# An antibody Fv against a Streptomycetaceae McjB-domain protein

The target is a microcin J25-processing protein McjB C-terminal domain-containing protein from Streptomycetaceae, or possibly one domain of it: MSFPIVLPPAVHLRPRQFVLARSAGTLATRISASTPRLESALRRCLRGARRPSTVAEAEHAVLAVCTAHLRLGGTRACLPRSVAALLYCRAHGHAPALVLGIKPGTAQVHAWLEAEGRPAGEPSDPTRAYTPIVRYSPQENPKS

The starting Fv is: VH: EVQLLESGGDLIQPGGSLRLSCAASGVTLGDYDVSWVRQAPGKGLEWVSIINTTGLTLYADSVKGRFTISRDNSKNTLYLQMHSLRAEDTAVYYCARDDYVTGDQVWGKGTTVTVSS VL: DIVMTQSPSFLSASVGDRVTITCRASQGTFYDYAWYQQKPGKAPKLLIQAVTKRQSGVPSRFSGSGSGTEFTLTISSLQPEDFATYYCQQEGLESDTFGQGTKVEIK

Folding the sequences together gives this model.
């Protein structure tokens, strides 16, 4: 499949992956605009996952949602991007953790995903600049 | 090493029913999209059905209403329940799993279904 | 209802020849394309996904190209182990459809 695009996609998406990533991005944008809605949605998504995501799964999810929604790749989109990628992972039956952190001595906040005990889908380790303050984690018990 | 092993193929009369199994080892089958693909003797490949990681299913038009794909995660096994079998359903049936992240595929060796009077 | 038509249905070529197999889809928006190799008595093997993306372990002599409704598999220098039947596949939202196949014989 080829898409009419202004920029090359960061990752190739198969048809079903594109539709899913696009839908996840749209929903994430709506959810991220409301704190009570965001927290409720995150807890439902994490509770429903059969297992935690791997790093590869979380990284693919970030690339997928940024490919299907170009604005999610922007520096100001960290929260809706992380929520979209979490929703994309959840639609595949797994979930990463979502972390909010604050840069010490500032009011600057960053959101990112973690899998297998480390940040995933970030250009560099966000914990070098941000101290985690909120963590939404999936259950560690895999389903057989 | 990831392996898929199909079973349950048999000789059956038209109108009969049969259930195929695909047992997986070396992988948790529920983490992948898993498909049935068939090949009639001397003919090409024909996609039959797919079940995704959340249990959503799709079918080829030729089998809709007659075949049901399912997965039992506790047994790590994919099934194809076939009803109202016809002569044109005669084929080798393969299962295949697709890693949606990497694009890697694993195929079984197939099981043969023969529908004849 | 997608129809995938491969051409040629059959070809014979010598070791070292360049071989091109063409697949045409009856409808061509919002689909993805793959190429498979199948040797007698064996399960199919995925060679190319996403029109051009060679799978791990597939020799570089295999390449894919195309757009719209027409897609090609090229084998740049045919080797004896490339004797097989080749299938294109169109992946859509609700179906996966194979072409009828191209049998490649090596002289």

Numbering runs sequentially along each chain, without an antibody scheme. All structures and binding outcomes here are computed, not measured.

The site is rich in arginine and histidine. The light chain faces target H12 through V19, where R14 and R16 flank P15 as a loop enters a helix. The heavy chain reaches this stretch too, along with target R50 and R51 in a loop and the helices bearing H60 and H92.

## The R14–R16 stretch and the R50 loop

Round 1 tries light-chain E91T/L93V in CDR-L3. E91 forms salt bridges with target R14 and R16, while L93 lies against P15, R16 and V19. The variant ranks lower than the starting baseline. T91 loses the salt bridges and V93 holds only P15, so lost charge pairing and reduced packing may both contribute.

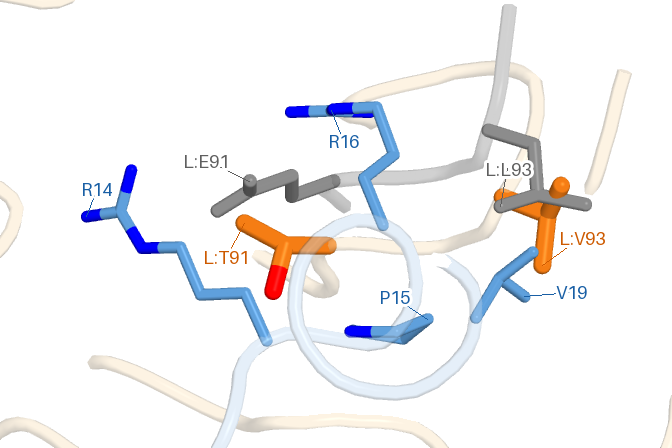
Light-chain E91T/L93V beside target R14, P15, R16 and V19, with old side chains gray, new ones orange and target residues blue. Here and below, any dashes link polar atoms that lie close in one sampled model; some don't hold up in repeat predictions, and the text doesn't count them.

Round 2 pairs heavy-chain G30D with light-chain V51P. G30 makes a backbone hydrogen bond to target R50, and V51 has no lasting contact. The pair is computed to be favorable and becomes the baseline. D30 rests against R50 and forms a salt bridge, while P51 only grazes target H12. The added charge pair is a plausible cause, though neither substitution is tested alone.

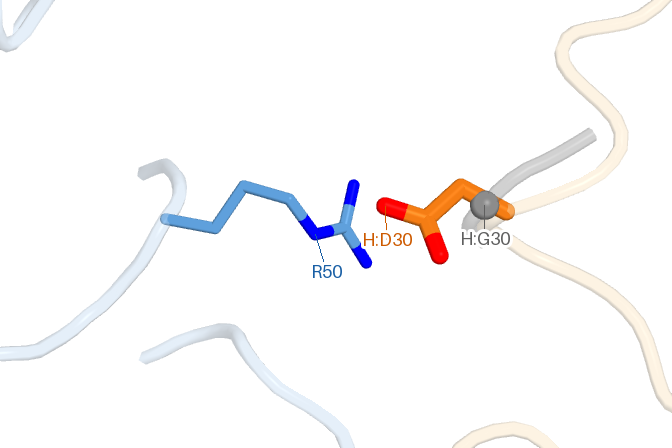
Heavy-chain G30D beside target R50.

In round 3, light-chain G92P/L93N replaces a glycine whose backbone hydrogen-bonds to target R16 and the leucine against P15 and R16. It ranks far lower. The variant cannot be placed reliably on the target, perhaps because proline constrains the loop while asparagine removes nonpolar surface.

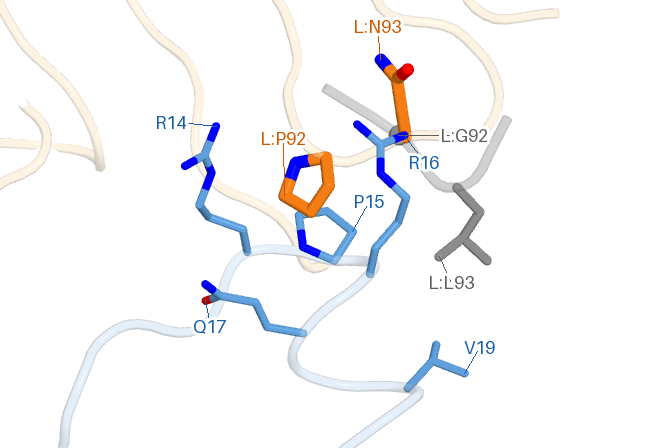
Light-chain G92P/L93N laid onto the earlier pose, near target R14, P15, R16, Q17 and V19.

Round 4 combines heavy-chain I50V and light-chain Y31G, whose original residues just brush target R16 and P15, respectively. The result is a poorer predicted binder. V50 has no stable contact and G31 skims target H12, changes too marginal to explain the drop.

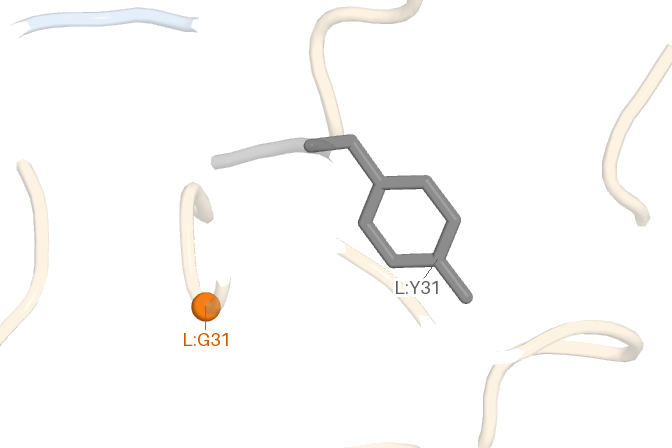
Light-chain Y31G, with the old binder laid onto the new pose.

## The light-chain loops around P15

Round 5 makes light-chain G92V/L93V, again at the backbone bond to target R16 and the packing against P15 and R16. This is computed to be unfavorable. V92 keeps its bond and V93 adds a backbone bond to R16, but V93 packs only against P15. Valine may be too short here.

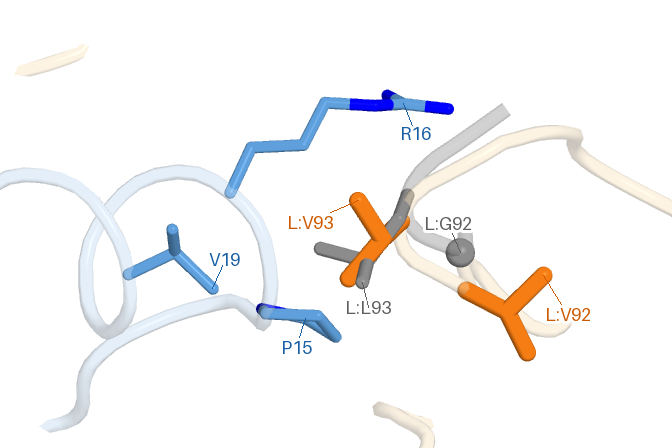
Light-chain G92V/L93V beside target P15, R16 and V19.

Round 6 tests light-chain F30Y/L93Q. F30 sits against target P15 and F18, and L93 against P15 and R16. The design ranks far below the baseline. Y30 hardly reaches P15 and Q93 lies against V19 instead, suggesting that these more polar side chains cover the nonpolar start of the helix poorly.

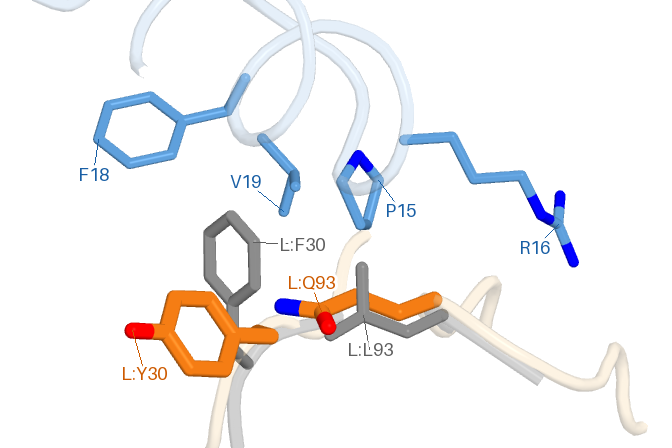
Light-chain F30Y/L93Q beside target P15, R16, F18 and V19.

Round 7 joins heavy-chain G103Q to light-chain Y31F. G103 has no persistent contact, and Y31 grazes target P15. This is a much poorer predicted binder. Q103 brushes target H12 and R14, F31 stays peripheral, and light-chain A50 trades packing against H12 for a backbone hydrogen bond. These contacts do not account for so large a loss.

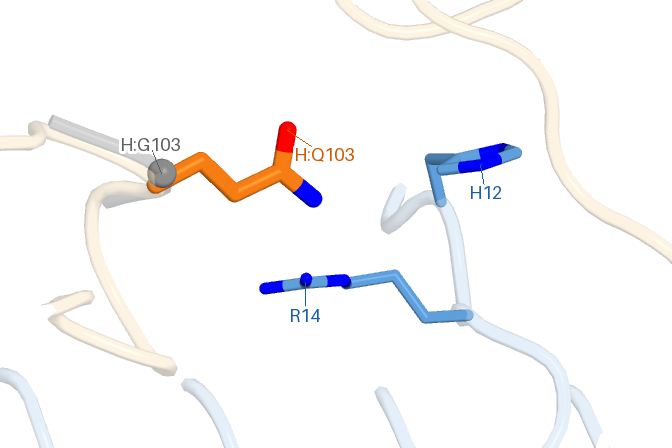
Heavy-chain G103Q beside target H12 and R14.

In round 8, light-chain F30E/D96E changes the ring against target P15 and F18 and an aspartate paired with R16. It ranks lower. E96 preserves the salt bridge, whereas E30 makes no sustained contact, so the missing aromatic packing is the likelier cost.

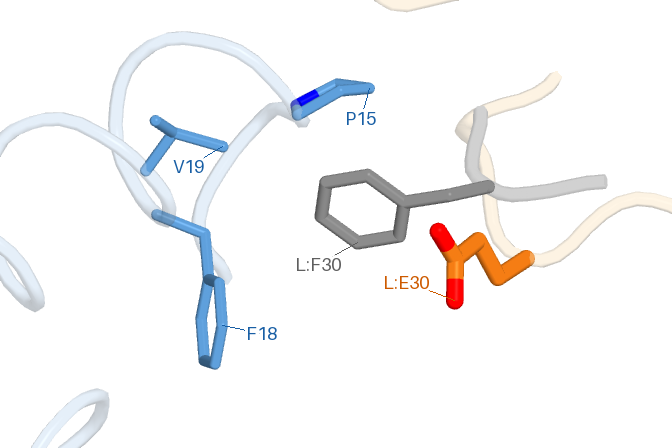
Light-chain F30E near target P15, F18 and V19.

Round 9 introduces light-chain D32S/G92S. D32 hydrogen-bonds to target H12 and lies against H12 and P15, while G92 bonds to R16 through its backbone. The variant ranks higher, and both serines join the baseline. S32 only skims R14 and P15, and S92 keeps the backbone bond. Target R16 gains packing from light-chain E91 and a backbone bond from light-chain S95, so CDR-L3 may settle more closely around it.

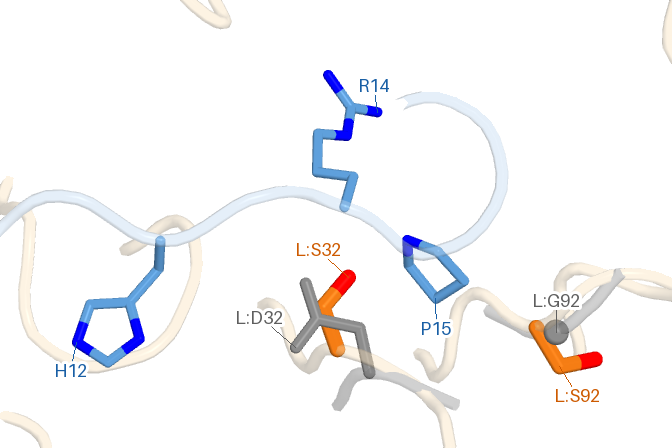
Light-chain D32S/G92S beside target H12, R14 and P15.

## The H60–H92 surface and the surrounding arginines

Round 10 tries heavy-chain D31K/Y100N. D31 forms salt bridges with target R50 and R51. Y100, in CDR-H3, lies against H60 and H92, hydrogen-bonds to H94 and makes a backbone bond to Q17. The pair is computed to be strongly unfavorable. The pose shifts, K31 merely grazes R51 and E57, and N100 retains only the Q17 bond. Charge reversal and loss of the ring could both be responsible.

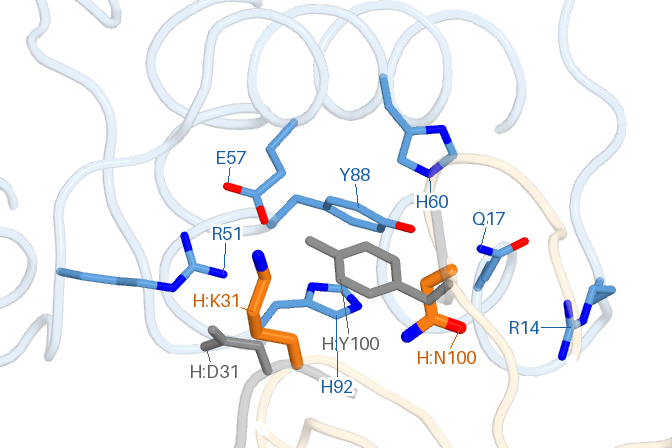
Heavy-chain D31K/Y100N among target residues including Q17, R51, E57, H60 and H92.

Round 11 makes light-chain E91V/S95Q. E91 spans target R14 through R16, pairing with both arginines, and S95 makes a backbone bond to R16. The variant ranks far lower. No reliable pose emerges, so the cause is uncertain, but removing this carboxylate also accompanies the loss in round 1.

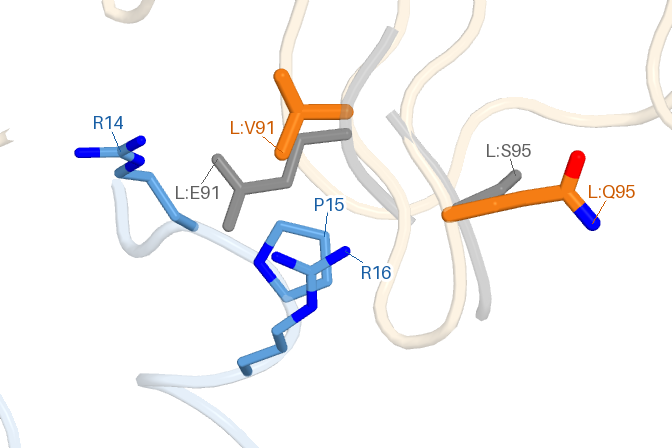
Light-chain E91V/S95Q laid onto the earlier pose, beside target R14, P15 and R16.

Round 12 pairs heavy-chain Y100I, at the ring contacting target H60, H92 and H94, with light-chain L93I, at a leucine now against P15, R16 and V19. Predicted binding is much poorer. I93 keeps leucine's partners, but I100 holds only the backbone bond to Q17, and light-chain S95 loses its bond to R16. The lost histidine contacts seem the main cost.

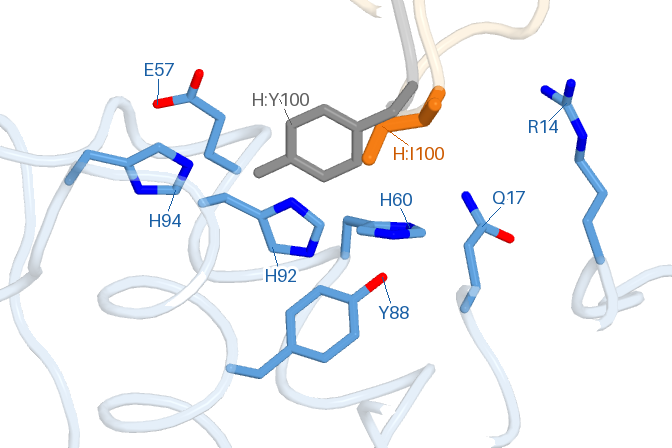
Heavy-chain Y100I among target residues including Q17, H60, H92 and H94.

Round 13 combines heavy-chain D30L and light-chain S32V. D30 pairs with target R50, and S32 brushes R14 and P15. The ranking is essentially unchanged, and the baseline stays. L30 lies against R50 without a salt bridge, while V32 packs against R14 and P15. A loss and a gain may cancel, or both may be small.

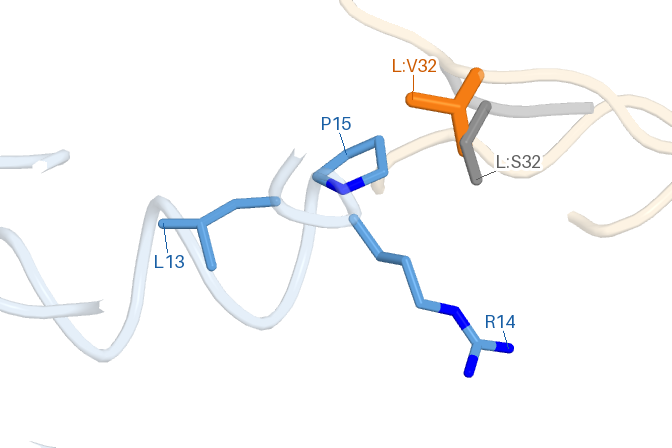
Light-chain S32V beside target L13, R14 and P15.

## The heavy-chain loops and the helical faces

Round 14 tests heavy-chain N52E with light-chain Y31L. N52 has no stable target contact, and Y31 only skims P15. The result is a better predicted binder and becomes the baseline. E52 reaches from CDR-H2 to pack and form a salt bridge with target R16, though light-chain S95 loses its bond there. With L31 still peripheral, the new charge pair is the likelier explanation.

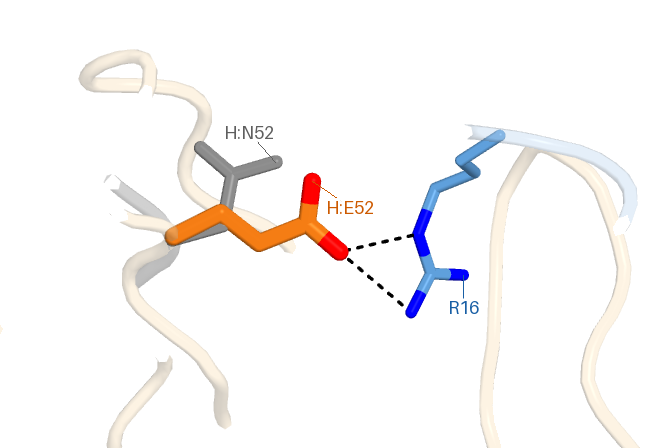
Heavy-chain N52E beside target R16.

Round 15 makes heavy-chain Y100F and light-chain L31E. Y100 contacts target Q17, H60, H92 and H94, while L31 grazes P15. This ranks lower. F100 packs against Q17, H60 and H92 but lacks the hydrogen bonds to H94 and Q17, and E31 just brushes H12. Tyrosine's hydroxyl probably contributes, although E31 may share the cost.

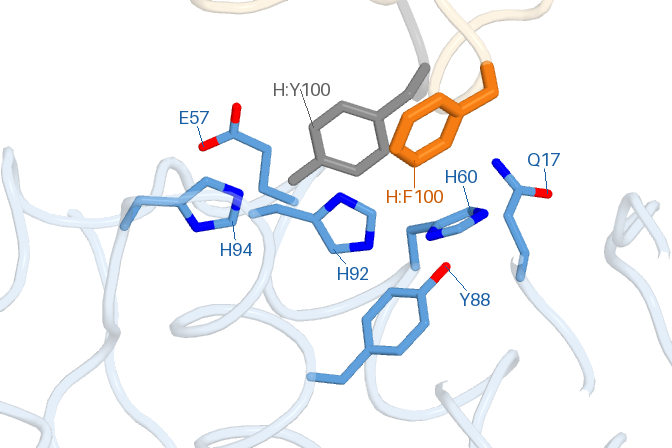
Heavy-chain Y100F among target residues including Q17, H60, H92 and H94.

Round 16 joins heavy-chain D31Q to light-chain L93Y, replacing the acid paired with target R50 and R51 and the leucine against P15, R16 and V19. The combination is computed to be strongly unfavorable. Q31 touches R51 without a salt bridge, heavy-chain D30 loses its packing against R50, and Y93 keeps only V19. Both lost charge and excess bulk are plausible causes.

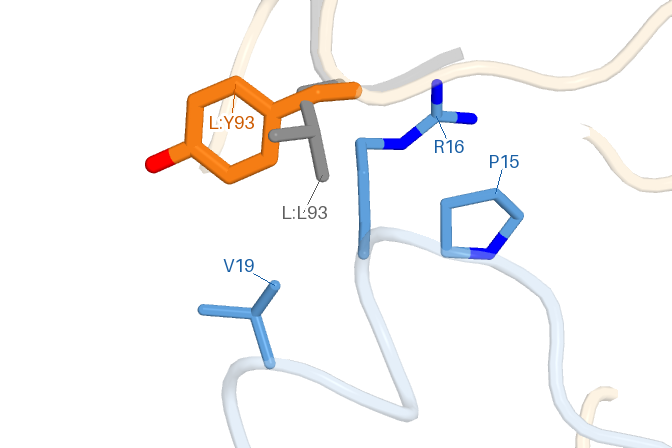
Light-chain L93Y beside target P15, R16 and V19.

Round 17 tries heavy-chain L58F/V101Y. L58 rests against target R16, and V101 against A56, E57 and H60. It ranks far lower. There is no dependable pose to inspect, but the aromatic rings may be too large for these spaces.

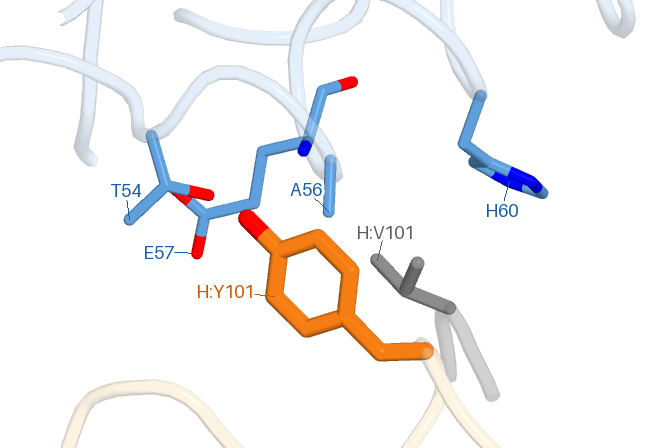
Heavy-chain V101Y laid onto the earlier pose, beside target T54, A56, E57 and H60.

## The whole interface

The best design is the baseline from round 14, carrying heavy-chain G30D/N52E and light-chain Y31L/D32S/V51P/G92S. It ranks far above the start, and its interface is predicted with confidence.

Its sequence is: VH: EVQLLESGGDLIQPGGSLRLSCAASGVTLDDYDVSWVRQAPGKGLEWVSIIETTGLTLYADSVKGRFTISRDNSKNTLYLQMHSLRAEDTAVYYCARDDYVTGDQVWGKGTTVTVSS VL: DIVMTQSPSFLSASVGDRVTITCRASQGTFLSYAWYQQKPGKAPKLLIQAPTKRQSGVPSRFSGSGSGTEFTLTISSLQPEDFATYYCQQESLESDTFGQGTKVEIK

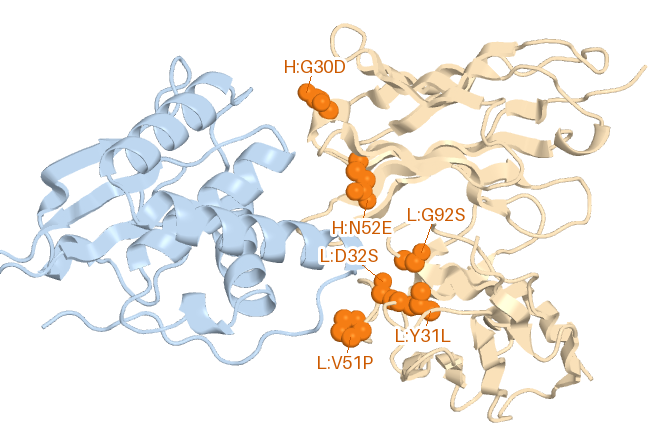
The final complex, with the target pale blue, the binder pale orange and side chains that differ from the start as orange spheres.

Because substitutions come in pairs throughout, preferences at single positions are inferences. Chiefly, the predictions favor carboxylates facing the target's arginines. Light-chain E91 and D96 and heavy-chain E52 surround R16, light-chain E91 and heavy-chain D98 pair with R14, and heavy-chain D30 and D31 meet the R50–R51 loop. Of these, D30 appears negotiable.

They also favor closely fitted side chains on the helices: light-chain F30 and L93 around target P15, heavy-chain V101 against A56, E57 and H60, and heavy-chain Y100, whose ring and hydroxyl together serve H60, H92 and H94. Small serines are accommodated at light-chain 32 and 92.

The changes to avoid, as modelled, are removing the negative charge at light-chain 91 or heavy-chain 31, replacing heavy-chain Y100, and making light-chain 30 or 93 more polar. Proline at light-chain 92 and bulky aromatics at light-chain 93 or heavy-chain 58 and 101 also appear only in much poorer predicted binders.